Engineer: The starting design is an antibody Fv against a thioesterase domain-containing protein from Bacteroidota.

Target: MKNHFKKLEEMYLKANINSIVFDSSTILIKEGEAKISLNVSEKYFHALGAIHGCVYFKLLDDAAYFSVSSIVKDYFILTTSFQINILKPVKRGQIHAIGKVKFSSKNLFTAQSSLFNEQGVEVAFGTGNFVLSKSELTKNIGY

Starting design: VH: QVQLQQPGAEVVKPGASVRLSCKASGYISKYHDMNWVKQRPGQGLEWIGNIIPKYGTINHNEKFKSKATLTADTSSSTAYMQLSSLTSDDSAVYYCARGVGLINYFGYWGQGTTLTVSS VL: DVQMTQSPASLSVSVGETVTITCRASENILKNVAWYQQKQGKSPQLLVYAMNRLAAGVPSRFSGSGSGTQYSLKINSLQSEDFGSYYCQHVSADSVTFGSGTKLEIK

Predicted starting complex, target first:
Amino acid sequence: MKNHFKKLEEMYLKANINSIVFDSSTILIKEGEAKISLNVSEKYFHALGAIHGCVYFKLLDDAAYFSVSSIVKDYFILTTSFQINILKPVKRGQIHAIGKVKFSSKNLFTAQSSLFNEQGVEVAFGTGNFVLSKSELTKNIGY
Amino acid sequence: QVQLQQPGAEVVKPGASVRLSCKASGYISKYHDMNWVKQRPGQGLEWIGNIIPKYGTINHNEKFKSKATLTADTSSSTAYMQLSSLTSDDSAVYYCARGVGLINYFGYWGQGTTLTVSS
Amino acid sequence: DVQMTQSPASLSVSVGETVTITCRASENILKNVAWYQQKQGKSPQLLVYAMNRLAAGVPSRFSGSGSGTQYSLKINSLQSEDFGSYYCQHVSADSVTFGSGTKLEIK
């Protein structure tokens, strides 16, 4: 199991969106749980000078996704739906997401996630649904 | 302003048990781990373990799994570590520590409790 | 379990010099590294985390670098207040490991 978690962490960090766009990302995975951090940067801002809604979704979806992926061996999973509630703006500091599996079956999974600012205040949360895919976890995708 | 308050000193006899406390003040989320770290005189830092109050989850350094029992009281914002079957090897400073975020990069430290196990 | 081998164990240097302290991990730790300073009789203080991010209030003369299994803390233009002990740390989802420490003595 620990080898699977480290391989998932490597896959996450090597993916272009994380290595190039969200390049301050960190990830820690254990069974049924993922924690992700990101440094707030002005490159993520909307016109009023706070992180864009897509940044909230990205972190919440990733944390929920990898909490499910931690319990799914051999196959890539796919997000099919994700509901998000944005509670507070974020303008600086480091933000942290935690995702946890809530339901699993053979092909269908549900996970929840929360996003916190540097002061430990919850700034967003969400619930996602995921499905098993036929795409295998292999070294050529960074696993 | 997160602050972690610990008693300064405890003196106990070999074979006894002791419960060390760490009271948190300022903004505290039940999602943040509370960690315990041991430092013997003139020696380095050893992580003992942590507790996540929201989930009741405990992680231990295997070295301390039978020595230390971790609990938390969310109503008083206090974490506890009980050390059992005390020997002179348990004489050390014990810190509580919390991460700057959800990952255990310890930005907040208590002042430490100096435990002396003396016959 | 990840083991952190820290070197040197001690170092004696003059104010104004540049110091590098290293930690080697027993396996790839994916930049999940922090560095701490501890003054005699005080609690440790976080200097650098997530490999290269300075903690709040830490002077820019401190910097972290590394990848894979090897990581370093650099102190440029050493100041008299920089003496003390330094520790690296690895963090994972369920554990924390400290290096054995480096005692930095100012001549």

How does it sit?

Analyst: All structures and outcomes here are computed predictions about the interface, not measurements. Numbering is sequential along the heavy chain (HC), light chain (LC) and target.

HC Leu102 and Ile103, in CDR-H3, rest on the target's strands around Leu28, Lys35, His96, Ile98 and Phe116. CDR-H1 reaches Phe116 and the loop around Gly120. The LC meets the helix carrying target Lys6, Glu9 and Glu10, while LC Ala93 lies against target Leu28, Ile29 and Lys30.

Engineer: What does HC D33H do?

Analyst: It is predicted to weaken binding. HC Asp33 forms a salt bridge with target Lys35, whereas histidine hardly reaches it and probably cannot replace the negative charge. HC Leu102 also loses its packing on Lys35, and HC Tyr55 leaves target Lys100. The starting design remains the current lead.

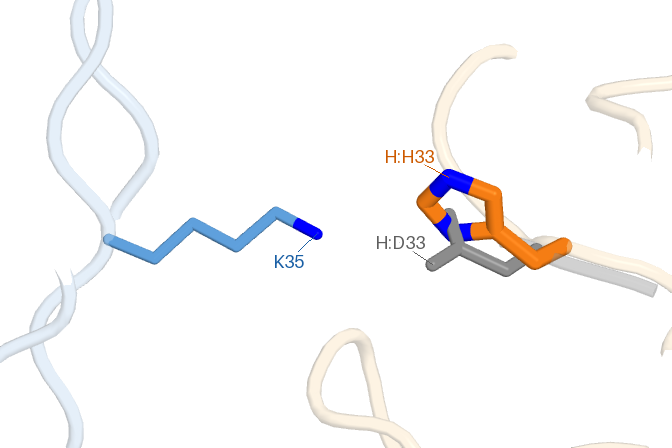
HC D33H beside target Lys35, with the old side chain gray, the new one orange and target residues blue. These views use one predicted model apiece and draw its polar contacts as dashes; a bond that most other predictions lack is treated as absent in the text.

Engineer: How about HC Y31I with LC S92I?

Analyst: The pair is predicted to be severely damaging, and no reliable pose emerges. HC Tyr31 normally lies against target Phe116, while LC Ser92, in CDR-L3, grazes target Leu28. Losing the aromatic pairing may matter, but either mutation could be responsible.

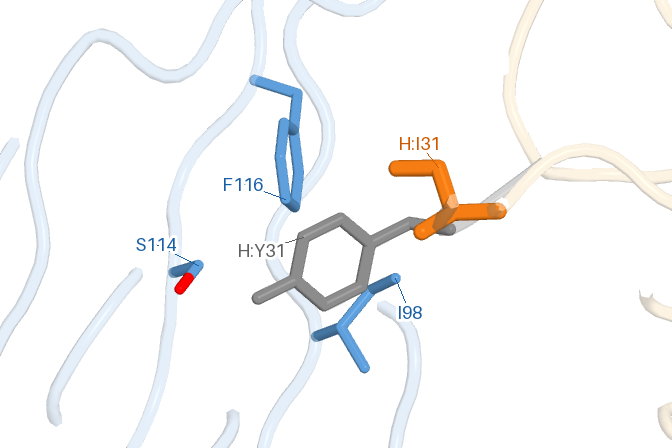
HC Y31I with target Ile98, Ser114 and Phe116.

Engineer: And LC R53S?

Analyst: It is predicted to be tolerated, with essentially no change. Arginine at this CDR-L2 position both hydrogen-bonds to and packs against target Asn39. Serine keeps just a hydrogen bond, suggesting that the long, charged side chain adds little. The current lead keeps arginine.

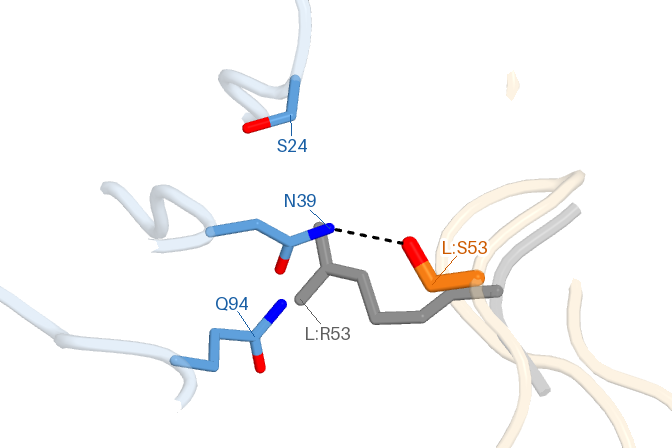
LC R53S with target Ser24, Asn39 and Gln94.

Engineer: What happens with HC Y27N/L102F and LC N32L?

Analyst: Predicted binding weakens sharply, leaving the pose uncertain. In the current lead, HC Tyr27 covers target Gln119 through Val121, and LC Asn32 skims target Thr26 through Leu28. HC Leu102 nestles among target Lys35, His96, Ile98 and Phe116, where a rigid ring might fit poorly, though its effect is not isolated.

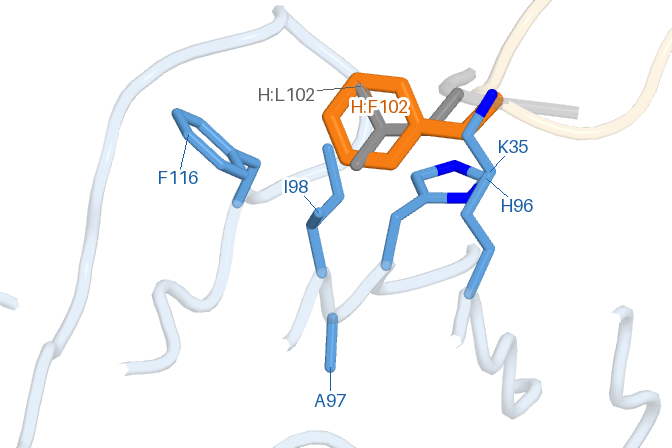
HC L102F with target Lys35, His96, Ile98 and Phe116.

Engineer: What about LC N32I alone?

Analyst: That is predicted to be highly damaging. Isoleucine packs against target Thr26 and Leu28, which the CDR-L1 asparagine only skims, and LC Asp94 gains a salt bridge to target Lys2. These gains don't explain the result. Perhaps the polar asparagine supports the loop's shape.

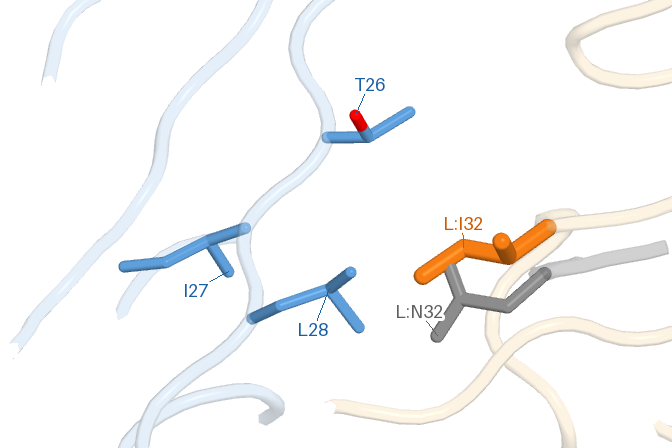
LC N32I with target Thr26, Ile27 and Leu28.

Engineer: How does HC V100L/I103F fare?

Analyst: It is predicted to strengthen binding and becomes the current lead. HC Ile103 packs only on target Leu28, but phenylalanine extends across Lys35, Ile36, Ser37 and His96 too. HC position 100 stays marginal, trading a light touch on target Glu118 for Gln94 and His96. A broad ring covering the strands is the likelier explanation, although the mutations come together.

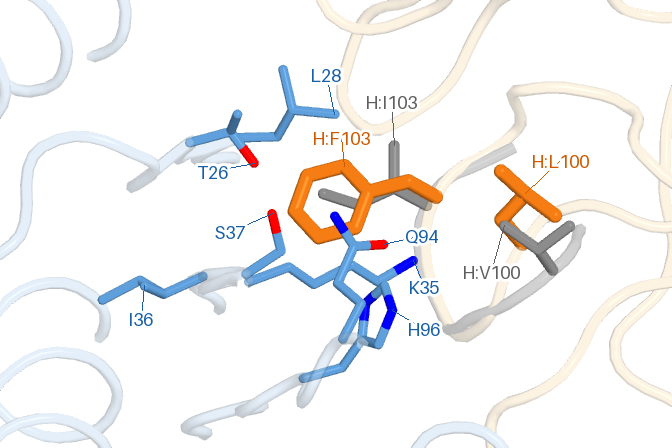
HC V100L/I103F with target Leu28, Lys35, Ile36, Ser37, Gln94 and His96.

Engineer: What about HC L100Y with LC N28D?

Analyst: Weaker binding is predicted, so neither is kept. HC Tyr100 makes no lasting target contact, and HC Phe103 exchanges target His96 for Ile27. LC Asp28 retains asparagine's backbone hydrogen bond to target Lys6 but brings negative charge close to Glu10, a plausible source of repulsion.

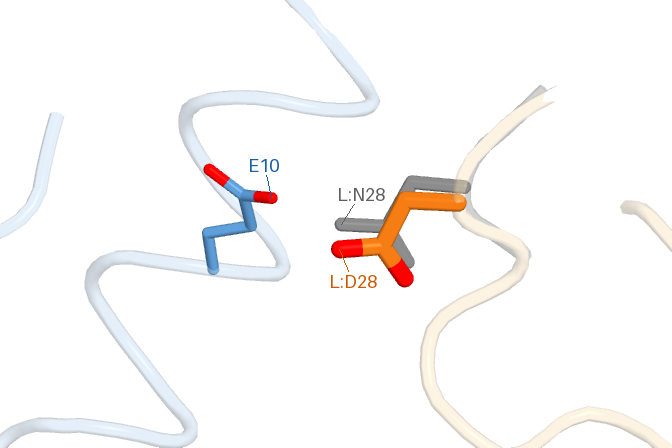
LC N28D beside target Glu10.

Engineer: And HC Y31E/L100D with LC R53K?

Analyst: This design is predicted to be very damaging and has no dependable pose. HC Leu100 and LC Arg53 make only glancing contacts in the current lead. Replacing HC Tyr31 with a carboxylate beside hydrophobic target Phe116 looks unfavorable, but the blame cannot be assigned.

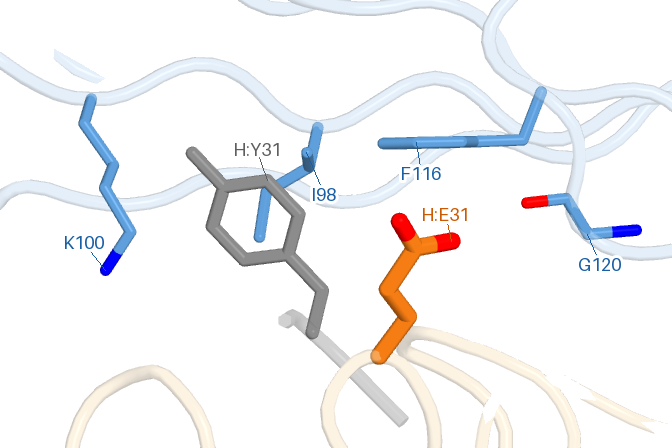
HC Y31E, laid onto the current lead's pose, with target Ile98, Lys100, Phe116 and Gly120.

Engineer: What comes of HC L100I with LC S92E?

Analyst: Together they are predicted to weaken binding. LC Glu92 replaces serine's faint contact on target Leu28 with salt bridges to Lys2 and Lys6. LC Asp94 also pairs with Lys2, and HC Phe103 gains target Ile27, while HC Ile100 has no consistent contact. The contacts offer no clear reason, though exposed salt bridges often contribute little.

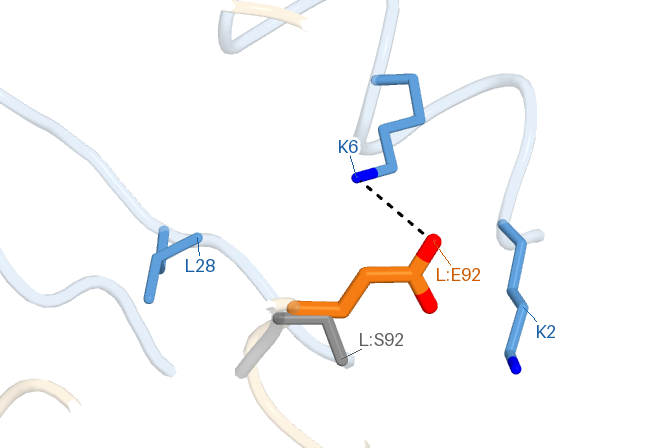
LC S92E with target Lys2, Lys6 and Leu28.

Engineer: How about HC L102E/F103T?

Analyst: Binding is predicted to weaken greatly, and the pose cannot be trusted. These CDR-H3 residues supply packing from target Leu28 across to Phe116, and HC Leu102 makes backbone hydrogen bonds to Lys35 and His96. A charged side chain and a small polar one probably cannot provide that hydrophobic cover.

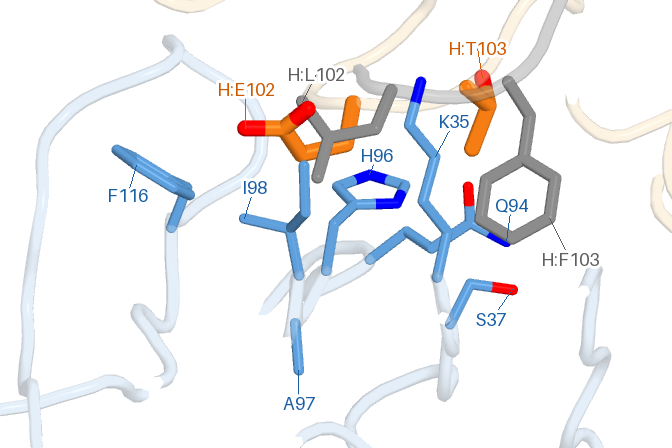
HC L102E/F103T with target Lys35, Ser37, His96, Ile98 and Phe116.

Engineer: And HC Y27M with LC S92H?

Analyst: They are predicted to be strongly damaging. HC Tyr27 rests on target Gly120, whereas methionine contacts Gln119. LC His92 grazes target Leu28 just as serine does. Such small shifts don't account for so large a loss.

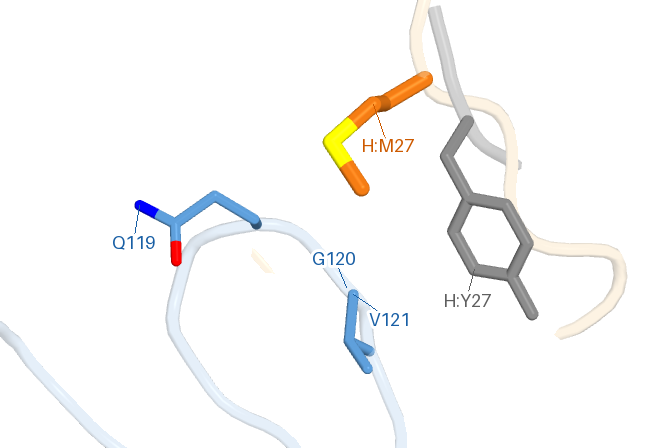
HC Y27M with target Gln119, Gly120 and Val121.

Engineer: What does HC H32F do?

Analyst: It is predicted to be advantageous and joins the current lead. The CDR-H1 histidine hardly meets target Gly120, while phenylalanine packs on both Gly120 and Phe116. A nonpolar ring likely suits this patch, where glycine leaves the backbone accessible. Neighbors adjust: HC Tyr27 leaves Gly120, HC Leu102 trades Phe116 for Ala97, and HC Phe103 trades His96 for Ile27.

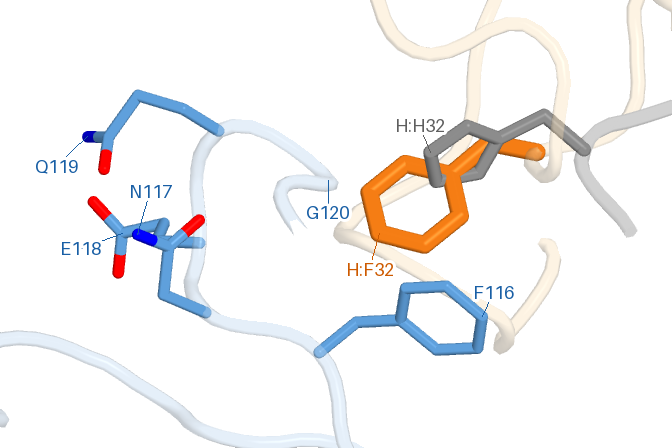
HC H32F with target Phe116 and the loop from Asn117 to Gly120.

Engineer: What about HC S29D/G101T/F103Y?

Analyst: Much weaker binding is predicted. HC Tyr103 adds hydrogen bonds to target Thr26, Lys35 and Ser37, and HC Thr101 adds one to His96. However, HC Asp29 loses serine's packing and hydrogen bond at target Gly120, and HC Phe32 comes off Phe116. The new polar contacts may not repay the disruption in CDR-H1, but no mutation is isolated.

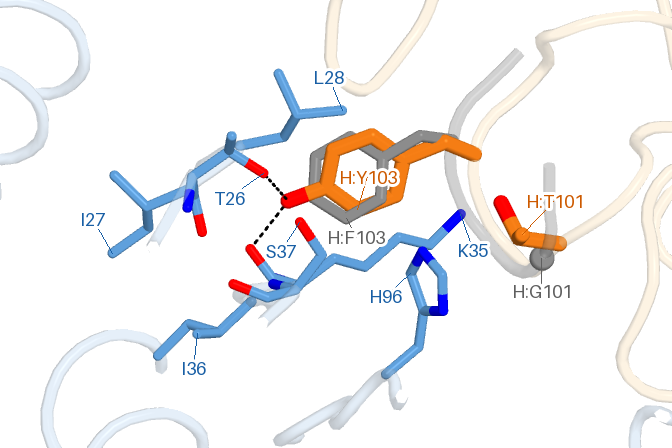
HC G101T/F103Y with target Thr26, Leu28, Lys35, Ser37 and His96.

Engineer: How does HC F103L with LC L30F/D94L do?

Analyst: It is predicted to be severely damaging, with no convincing pose. Leucine would cover less of the target strands than HC Phe103. Meanwhile, LC Leu30 normally fits against target Lys6, Glu9 and Glu10, where a ring might crowd the helix. LC Asp94 only brushes target Lys30. Any of the three could contribute.

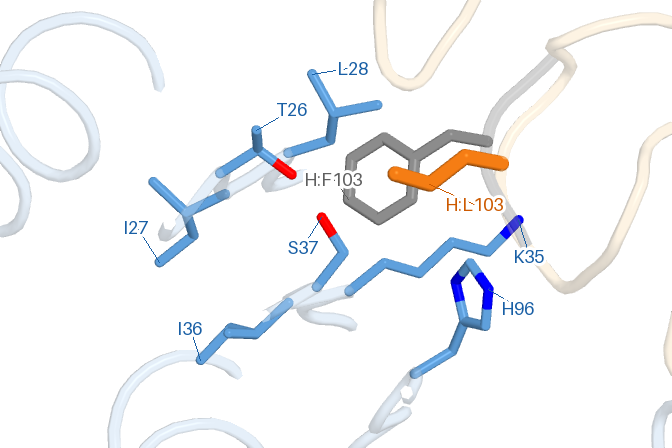
HC F103L with target Thr26, Ile27, Leu28, Lys35, Ile36 and Ser37.

Engineer: And HC I28V/K30T with LC V91I?

Analyst: This design is predicted to strengthen binding and becomes the current lead. HC position 28 gives up a faint touch on target Gln119, and HC position 30 has no stable contact before or after. In CDR-L3, LC Ile91 packs on target Leu28, which valine scarcely reaches. The extra carbon plausibly fills a gap, though the HC mutations may help indirectly.

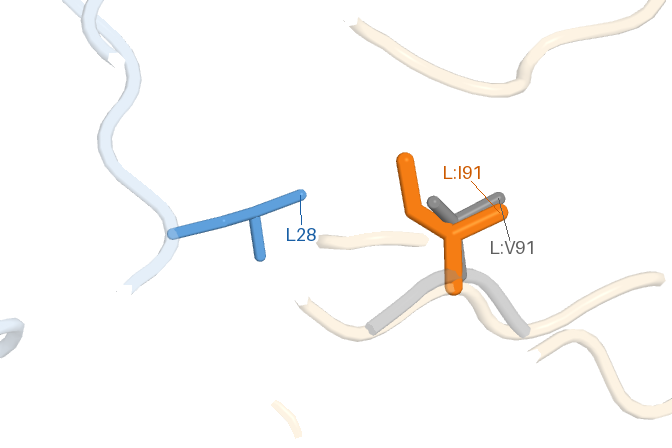
LC V91I beside target Leu28.

Engineer: Which design is best overall?

Analyst: That one, carrying HC I28V/K30T/H32F/V100L/I103F and LC V91I. Its interface is modelled with confidence, and its predicted binding is far stronger than the starting design's.

Final design: VH: QVQLQQPGAEVVKPGASVRLSCKASGYVSTYFDMNWVKQRPGQGLEWIGNIIPKYGTINHNEKFKSKATLTADTSSSTAYMQLSSLTSDDSAVYYCARGLGLFNYFGYWGQGTTLTVSS VL: DVQMTQSPASLSVSVGETVTITCRASENILKNVAWYQQKQGKSPQLLVYAMNRLAAGVPSRFSGSGSGTQYSLKINSLQSEDFGSYYCQHISADSVTFGSGTKLEIK

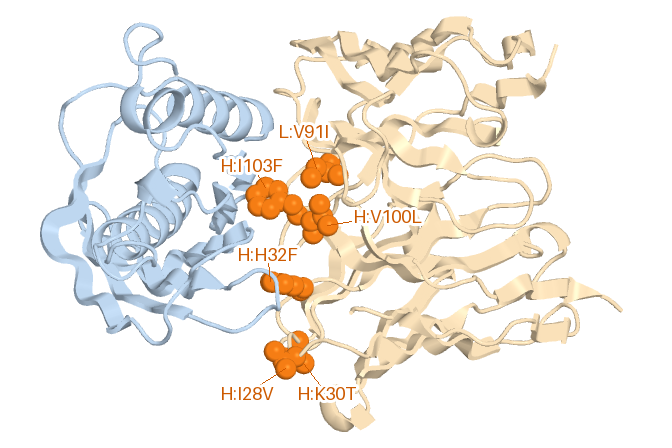
The whole final complex, with the target pale blue, the binder pale orange and side chains that differ from the start as orange spheres.

Engineer: So what does this target want from a binder?

Analyst: The predictions favor hydrophobic cover of its strands. HC Phe103 spreads a ring over target Thr26 through Leu28 and Lys35 through Ser37. HC Leu102 fits aliphatic bulk against Lys35, His96 and Ile98, while LC Ile91 and Ala93 add nonpolar contact at Leu28. Aromatic rings at HC 31 and 32 suit target Phe116, with small HC Ser29 against Gly120.

At the target's helix, the favored design keeps LC Leu30 for packing, LC Asn28 for a backbone hydrogen bond, and acidic LC Asp1 and Glu27 opposite target Lys2 and Lys6. LC 53 accepts serine as well as arginine.

The predictions argue against histidine at HC 33, although aspartate's salt bridge is not evident in the final model, and against isoleucine at LC 32. From combined mutations, they more tentatively discourage shrinking or adding polarity at HC 103, charging HC 102, removing the rings at HC 27 or 31, and placing an acid near target Glu10. Extra salt bridges and hydrogen bonds do not by themselves ensure stronger predicted binding.